Engineer: Our target is a bacterial mRNA interferase toxin of the RelE/StbE family, from a type II toxin-antitoxin system. The binder is a 124-residue nanobody.

Target sequence: MDVIWEPEAEADLDSILEYIAKDNIEAAIYVTNEIYQQVSMMLAPVSRRGKKGRVAGTMELVILRTPYIAVYAKKGPLLRIIKVLHGSEVLRFGALKVR

Starting nanobody: QVQLQESGGGLVQAGGSLRLSCAASGRTSSLVAVGWFRQAPGKEREFVATVIGPAGVIVYADFVKGRFTLSRDNAKNMVYLQMNSLKPEDTAVYYCGAGRNWLQVRDASNYDYWGQGTQVTVSS

Predicted starting complex, target first:
């Protein structure tokens, strides 16, 4: 099973990196590494899994030690990372996708 | 496959400047970190600088102290290392490395692709 980052999710990671790096480059690397690592750890047989997402067909993984959530979907042997959002933005993302 | 080609090395007097270039070709869309390491004879590869992510956040080794500047030209798939105020201690083979994530970006093991290196020699 592999992780595929959708272009929008890659852009989200980059925006998070850039935003935090303006104040603290080391914190920016730490936070984005936590997101990347915790998403990757979902591939392990015994691993923390996300919960049912607000958008049908998606799951949400809370990224521990950060305020971020990864929105993903399992598509056959692939985990597709759709968005990375600050927790406060998840409802807006859900409303947009439900249409 | 990704191929990296360094250029711009050479012999320079202490206090002088060189600009190293790294050209990336092949399937570069998965690359999210491109950086420079250096290796003097008998030593391990030492981190110099890297640029990460589409926004281009740059990380430098402490010894750089503003003497080197990393830049990136995405249109040309080029990464440049401008080296100023060169010292004899900067003498090394400089390698361009590229990685698919920014985990441990200061560690050579993070980088999956490497160029063949370009020699920088700084005379006193």
């Amino acid at each position: 099973m592999d992780v595929i980052w959708e272009p929008e999710a890659e852009a989200d990671l980059d925006s998070i990196l850039e935003y935090i790096a303006k104040d603290n480059i080391e914190a920016a690397i730490y936070v984005t590494n936590e997101i990347y690592q915790q998403v990757s750890m979902m591939l392990a047989p015994v691993s923390r899994r996300g919960k049912k997402g607000r958008v049908a067909g998606t799951m949400e993984l809370v990224i521990l030690r950060t305020p971020y959530i990864a929105v993903y979907a399992k598509k056959g042997p692939l985990l597709r990372i759709i968005k990375v959002l600050h927790g406060s933005e998840v409802l807006r993302f859900g409303a947009l996708k439900v249409r | 496959q990704v191929q990296l080609q360094e250029s711009g090395g050479g012999l320079v007097q202490a206090g002088g400047s060189l600009r190293l270039s790294c050209a990336a070709s092949g399937r570069t869309s998965s690359l999210v970190a491109v950086g420079w390491f250096r290796q003097a004879p008998g030593k391990e590869r030492e981190f110099v600088a890297t640029v990460i992510g589409p926004a281009g956040v740059i990380v430098y080794a402490d010894f750089v102290k503003g003497r080197f500047t990393l830049s990136r030209d995405n249109a040309k798939n080029m990464v440049y290392l401008q080296m100023n105020s060169l010292k004899p201690e900067d003498t090394a083979v400089y390698y361009c490395g590229a990685g698919r994530n920014w985990l441990q970006v200061r560690d050579a093991s993070n980088y999956d692709y490497w160029g063949q290196g370009t020699q920088v020699t700084v005379s006193s």

What is the site like?

Analyst: It is a helical surface mixing acidic and hydrophobic side chains. Every structure and binding outcome here is predicted, not measured. Numbering runs sequentially along each chain, not by an antibody scheme.

In the binder's CDR2 loop, Ile52 rests on target Leu17, Pro54 on Asp14, Ala55 on Glu18, and Val57 on Leu17 and Ala21. In CDR3, Trp102 lies against target Leu13 and Thr32, hydrogen bonding to the latter. Binder Leu103 meets target Asn33 and Tyr36, and Arg106 forms a salt bridge with target Glu26. Each step modifies the baseline, meaning the best design so far.

Engineer: Is the p.Asn101Ser nanobody worse at binding than the baseline?

Analyst: Yes, it is predicted to be worse. Asn101 in CDR3 only grazes target Tyr36, and with the shorter serine there is no reliable placement of the binder. So faint a contact doesn't explain the loss.

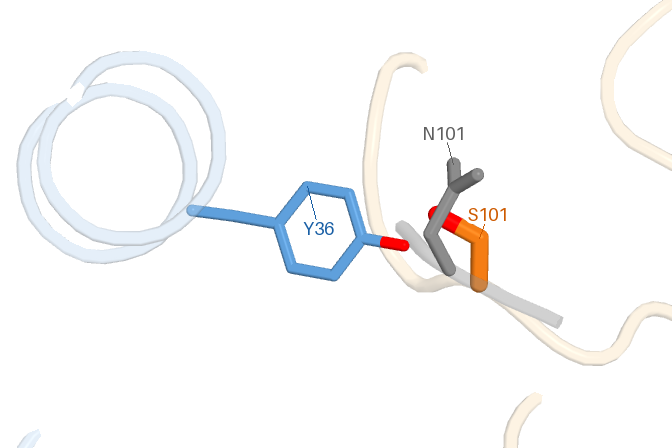
The p.Asn101Ser substitution, with the old side chain gray, the new one orange and target Tyr36 blue. The close-ups each come from a single predicted structure, whose polar contacts are dashed; the text goes by what most predictions agree on, which may be fewer bonds.

Engineer: Suppose I drop p.Arg106His from the panel. Would I miss a better binder?

Analyst: No, drop it; predicted binding declines. Arg106 pairs with target Glu26, whereas the histidine variant has no dependable pose. Histidine is shorter and mostly uncharged, so it probably cannot sustain that salt bridge.

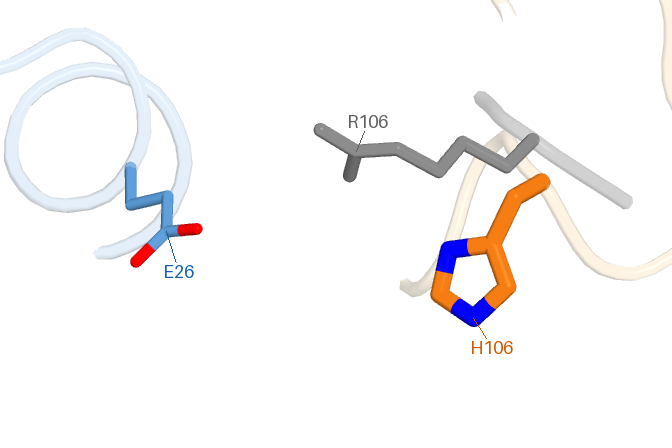
The p.Arg106His substitution beside target Glu26.

Engineer: Tell me plainly whether p.Ile58Phe helps or harms binding.

Analyst: Neither, really, in the prediction, so the baseline stays. Ile58 in CDR2 just brushes target Ile25. The variant's placement is uncertain, so I can't say whether the aromatic ring finds a partner.

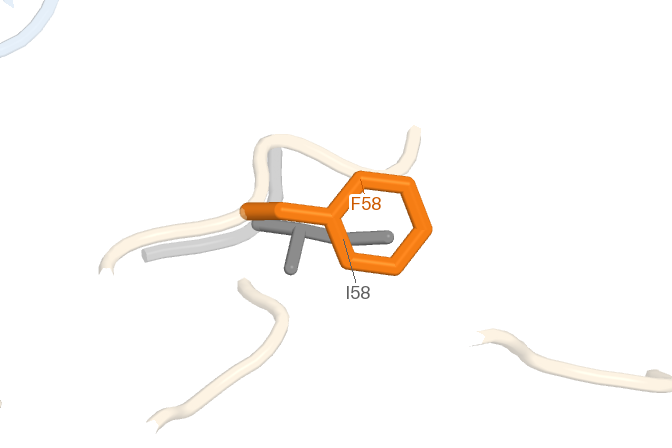
The p.Ile58Phe substitution, with no target residue close enough to draw.

Engineer: Give a verdict on p.Gly56Pro/p.Arg100Thr: tighter, looser, or the same?

Analyst: Looser, as modelled. Neither Gly56 in CDR2 nor Arg100 in CDR3 touches the target consistently, and the variant has no clear docking position. Proline could distort the loop by restricting its backbone, but the substitutions can't be judged separately.

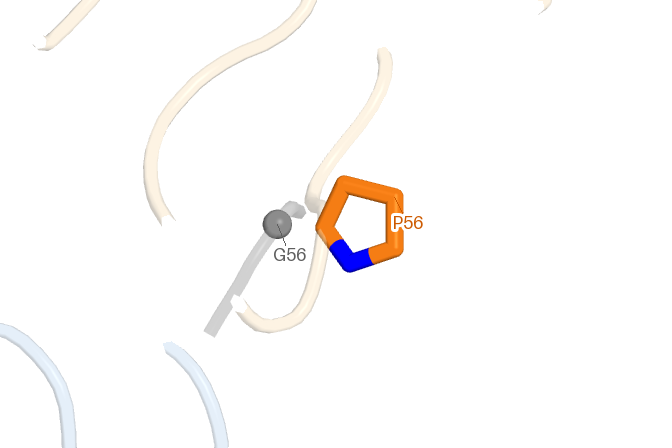
The p.Gly56Pro substitution, with no target residue near enough to show.

Engineer: Is binding impaired by p.Gly53Arg/p.Arg100Tyr?

Analyst: Yes, predicted binding is impaired. Gly53 in CDR2 skims target Asp14, and binder Arg100 has no steady partner. An arginine near aspartate sounds attractive, but no trustworthy pose emerges. There may be little room where the glycine sits, though the tyrosine could also be responsible.

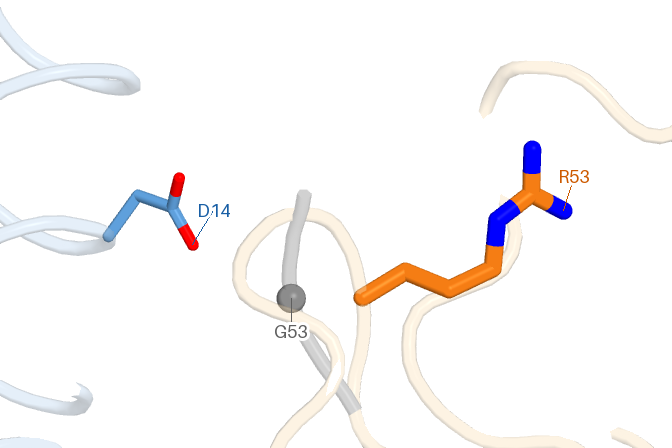
The p.Gly53Arg substitution beside target Asp14.

Engineer: Does p.Trp102Asn/p.Leu103Phe bind worse than the baseline?

Analyst: Yes, it is expected to. The original CDR3 pair covers target Leu13, Thr32, Asn33 and Tyr36, while the new pair's contacts are unresolved. Asparagine gives up tryptophan's broad surface and phenylalanine is bulkier than leucine, so either could spoil the fit.

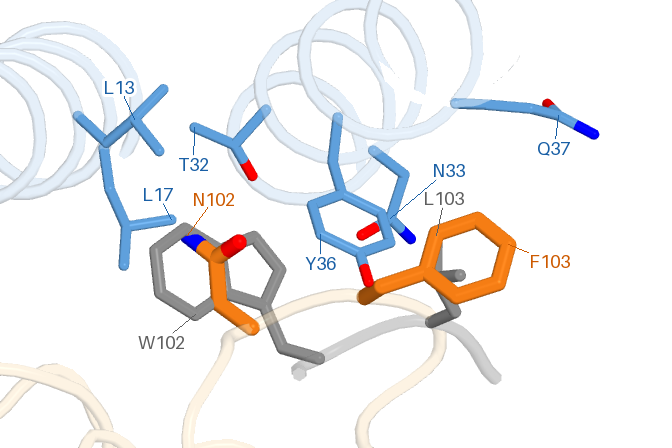
The p.Trp102Asn/p.Leu103Phe substitutions among target Leu13, Leu17, Thr32, Asn33, Tyr36 and Gln37.

Engineer: Would leaving out p.Gly56His/p.Trp102Met mean missing a better binder?

Analyst: No, computed binding declines, and the variant can't be placed with confidence. Methionine is hydrophobic but lacks the flat ring and hydrogen-bond donor that Trp102 offers near target Leu13 and Thr32. That may matter, as may replacing the binder's flexible Gly56, although it has no regular contact.

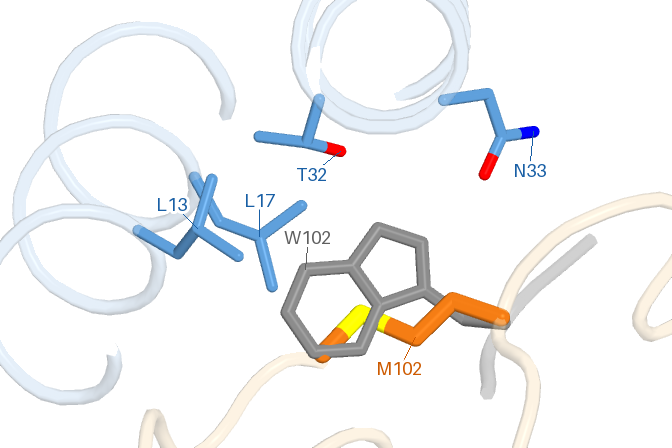
The p.Trp102Met substitution laid onto the earlier design's pose, with target Leu13, Leu17, Thr32 and Asn33.

Engineer: Plainly, does p.Ala55Thr/p.Arg106Asp help or harm?

Analyst: It harms predicted binding. Ala55 rests on target Glu18 and Arg106 pairs with target Glu26, but the variant's arrangement is unclear. Aspartate would put a negative charge near that glutamate, so repulsion is plausible. The threonine's share is unknown.

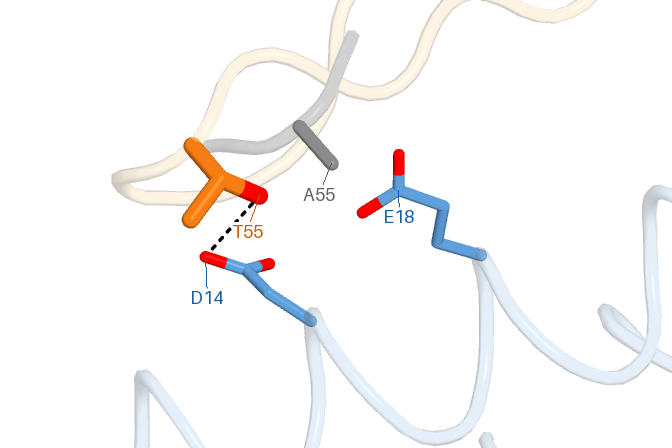
The p.Ala55Thr substitution with target Asp14 and Glu18.

Engineer: Your verdict on p.Gly53Asn/p.Arg106Tyr: tighter, looser, or the same?

Analyst: Looser, by prediction, with no settled pose. Tyrosine cannot supply arginine's charge to target Glu26, and asparagine adds bulk where glycine lightly meets target Asp14. Both could contribute.

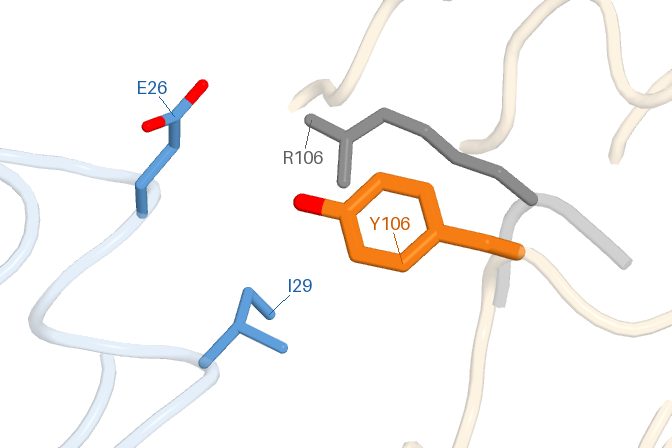
The p.Arg106Tyr substitution with target Glu26 and Ile29.

Engineer: Does p.Gly53Ala/p.Arg106Gln impair binding?

Analyst: Yes, modelled binding is impaired, and the new contacts are uncertain. Alanine adds only a methyl near target Asp14, while glutamine is long and polar but neutral. The result fits a need for positive charge opposite target Glu26, without isolating it.

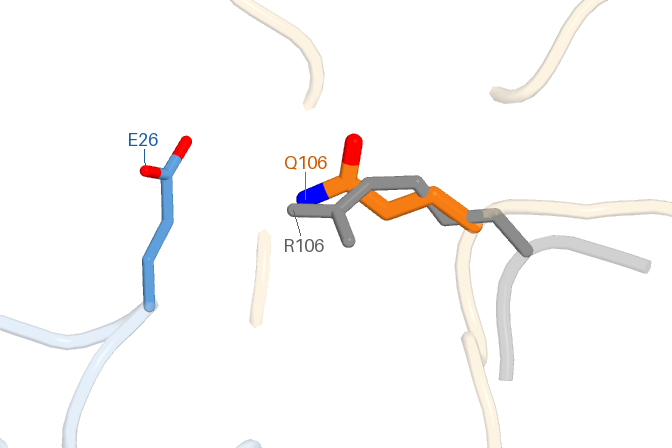
The p.Arg106Gln substitution beside target Glu26.

Engineer: Is p.Ile52Pro/p.Leu103Ile a worse binder than the baseline?

Analyst: Yes, worse in the prediction, and without a convincing pose. Ile52 normally lies on target Leu17, and Leu103 on target Asn33 and Tyr36. Proline constrains the backbone and isoleucine branches earlier than leucine, so shape may matter even when side chains stay nonpolar.

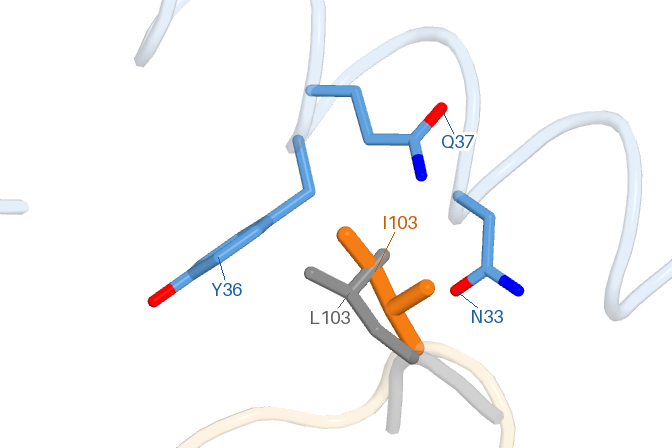
The p.Leu103Ile substitution laid onto the earlier design's pose, with target Asn33, Tyr36 and Gln37.

Engineer: If I drop p.Gly53Phe/p.Pro54Tyr, do I miss a better binder?

Analyst: No, expected binding declines. The binder's compact Gly53 and Pro54 sit by target Asp14, with proline making the fuller contact. Large aromatic rings might crowd that spot or reshape the loop, but the variant's position is too doubtful to tell.

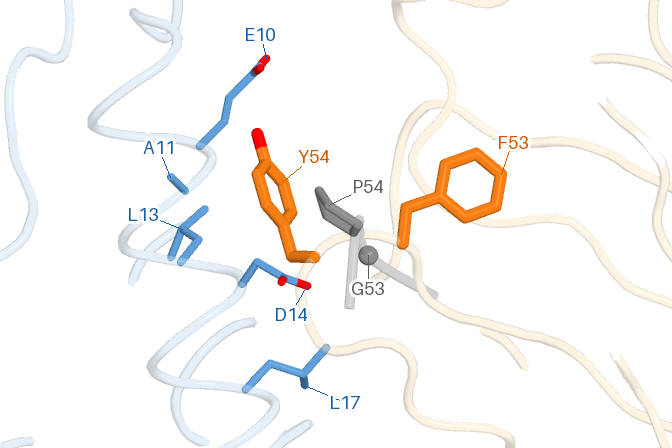
The p.Gly53Phe/p.Pro54Tyr substitutions laid onto the earlier design's pose, with target Glu10, Ala11, Leu13, Asp14 and Leu17.

Engineer: Tell me whether p.Ala55Ser/p.Gln104Asn helps or harms.

Analyst: It helps predicted binding, and this variant replaces the starting design as the baseline. Ser55 keeps alanine's contact with target Glu18 and adds hydrogen bonding to target Asp14, including through backbone. In CDR3, Asn104 only brushes target Asn33, as glutamine did. A small hydroxyl suits a neighboring carboxylate, which could explain the gain, but neither substitution is assessed alone.

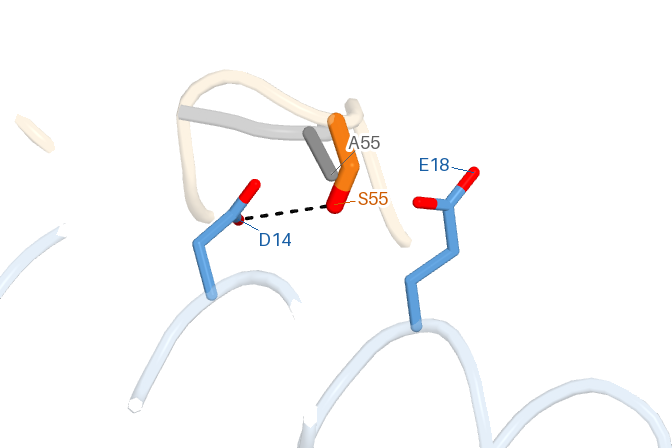
The p.Ala55Ser substitution with target Asp14 and Glu18.

Engineer: Give a verdict on p.Val57His/p.Trp102Leu: tighter, looser, or the same?

Analyst: Far looser, as computed. In this baseline, Val57 sits on target Leu17 and Ala21, while Trp102 spans target Leu13, Asp14, Leu17 and Thr32 and keeps its hydrogen bond. No reliable pose remains. A polar histidine and a smaller leucine may both weaken the packing around target Leu17.

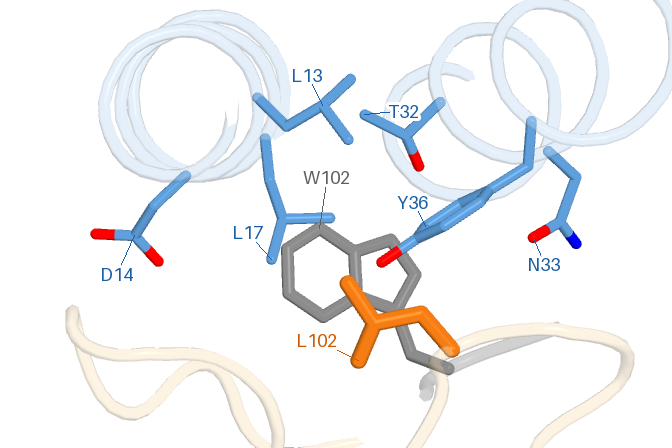
The p.Trp102Leu substitution laid onto the earlier design's pose, with target Leu13, Asp14, Leu17, Thr32, Asn33 and Tyr36.

Engineer: Is binding impaired by p.Ile58Ala?

Analyst: Yes, it is predicted to be. Alanine grazes target Ile25 just as isoleucine does, and binder Val59 even gains contact with target Ile29. The contacts don't account for the decline.

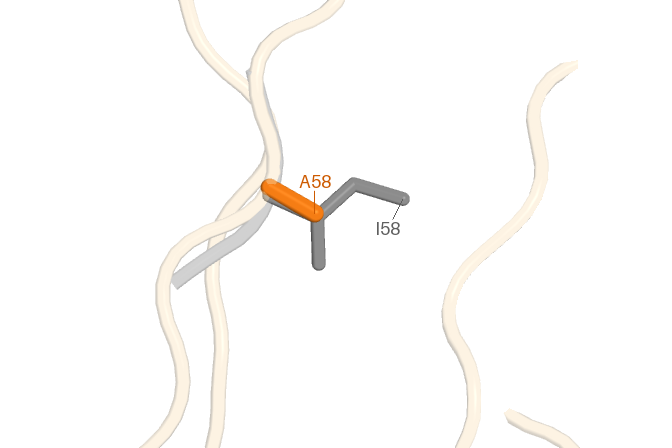
The p.Ile58Ala substitution, with no target residue close enough to draw.

Engineer: Is p.Ser55Arg worse at binding than the baseline?

Analyst: Yes, modelled binding is worse. Ser55 hydrogen bonds to target Asp14 and leans on target Glu18, whereas the arginine variant has no clear placement. Despite those acidic neighbors, a short hydrogen-bond donor seems to fit better than a long, positive side chain.

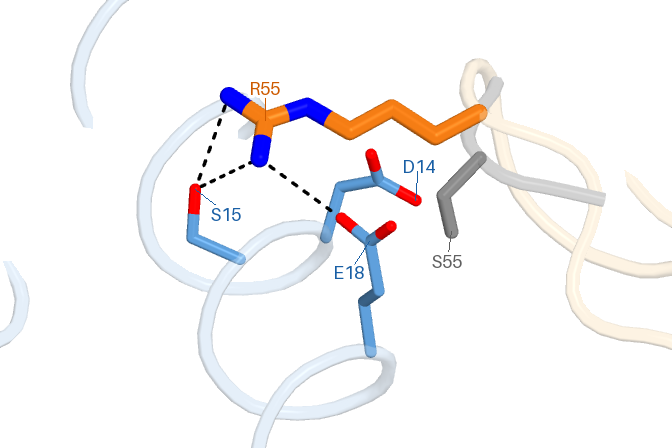
The p.Ser55Arg substitution with target Asp14, Ser15 and Glu18.

Engineer: Suppose I drop p.Asn101Thr. Would I miss a better binder?

Analyst: Yes, keep it; it is predicted to bind far better and becomes the baseline. Thr101 settles against target Tyr36, which asparagine only grazed. Since serine fares worse here, threonine's extra methyl probably matters, offering nonpolar surface to the ring.

Other contacts shift too. Binder Val59 now meets target Ile25 and Ile29, and Asn104 gains a backbone hydrogen bond with target Asn33. Binder Trp102 loses its contacts with target Leu17 and Thr32, including the hydrogen bond. The benefit may therefore reflect a wider resettling of the interface.

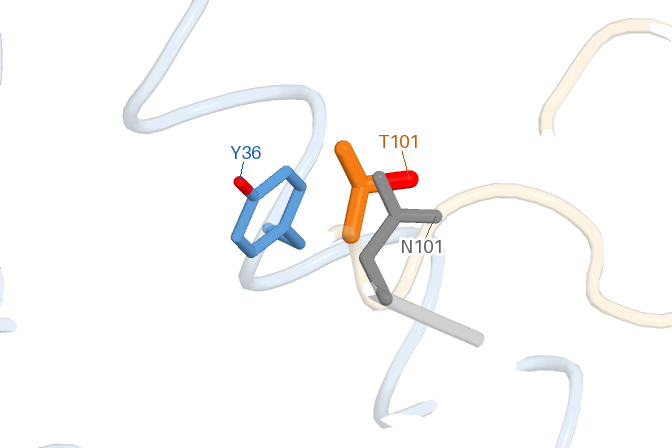
The p.Asn101Thr substitution beside target Tyr36.

Engineer: Plainly, does p.Ser29Asp/p.Arg100Thr help or harm?

Analyst: It helps, by prediction, and both substitutions join the baseline. Binder position 29 in CDR1 has no steady target contact before or after, and position 100 skims target Tyr36 either way, so the contacts leave the gain unexplained. The same threonine appears in the earlier setback with p.Gly56Pro, which suggests that its companion or the background matters.

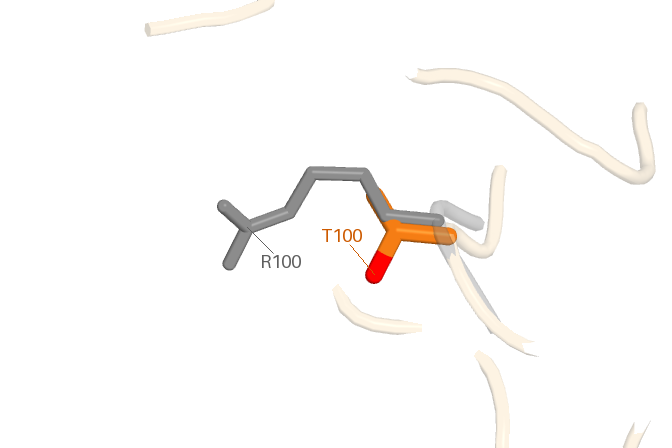
The p.Arg100Thr substitution, with no target residue near enough to show.

Engineer: Your verdict on p.Leu103Arg: tighter, looser, or the same?

Analyst: Far looser, as modelled. Leu103 now lies against target Tyr36 and Gln37, and arginine trades these for target Asn33. Binder Thr101 also loses target Tyr36, and Val59 loses target Ile29. Binder Trp102 regains target Leu17 and Thr32 but leaves Asp14. A long, charged side chain appears to undo much of the packing that came with Thr101.

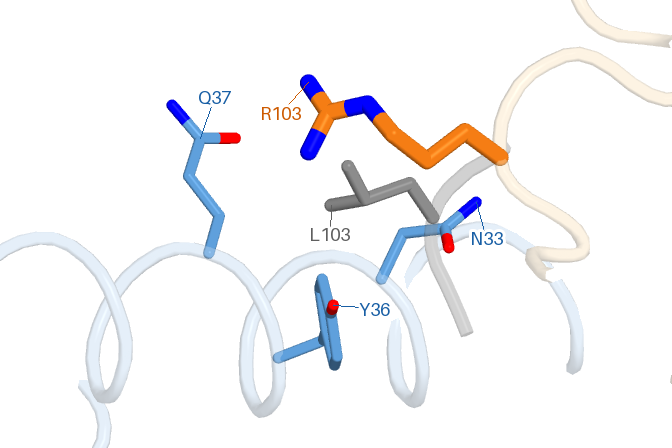
The p.Leu103Arg substitution with target Asn33, Tyr36 and Gln37.

Engineer: Which design is best overall?

Analyst: The one carrying p.Ser29Asp/p.Ala55Ser/p.Arg100Thr/p.Asn101Thr/p.Gln104Asn. It is predicted to bind far better than the start, and its interface is modelled with confidence.

Final sequence: QVQLQESGGGLVQAGGSLRLSCAASGRTDSLVAVGWFRQAPGKEREFVATVIGPSGVIVYADFVKGRFTLSRDNAKNMVYLQMNSLKPEDTAVYYCGAGTTWLNVRDASNYDYWGQGTQVTVSS

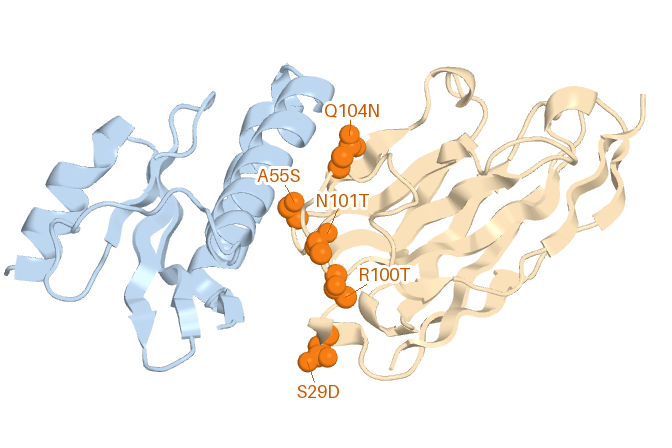
The whole final complex, with the target pale blue, the binder pale orange and side chains that differ from the start as orange spheres.

Engineer: So what does this target want from a binder?

Analyst: In CDR2, the predictions favor hydrophobic Ile52, Val57 and Val59 across target Leu17, Ala21, Ile25 and Ile29. Beside target Asp14, they favor compact Pro54 and a small hydrogen-bond donor, Ser55.

In CDR3, they favor Thr101 and Leu103 against target Tyr36, and Trp102's broad ring across target Leu13, Asp14 and Tyr36. Binder Asn104 adds a backbone hydrogen bond with target Asn33, and Arg106 supplies positive charge to target Glu26.

They argue against arginine at binder positions 55 or 103, serine at 101, alanine at 58, and losing the charge at 106. Replacing Gly53, Gly56 or Trp102 also looks unfavorable, though that evidence comes only from paired substitutions.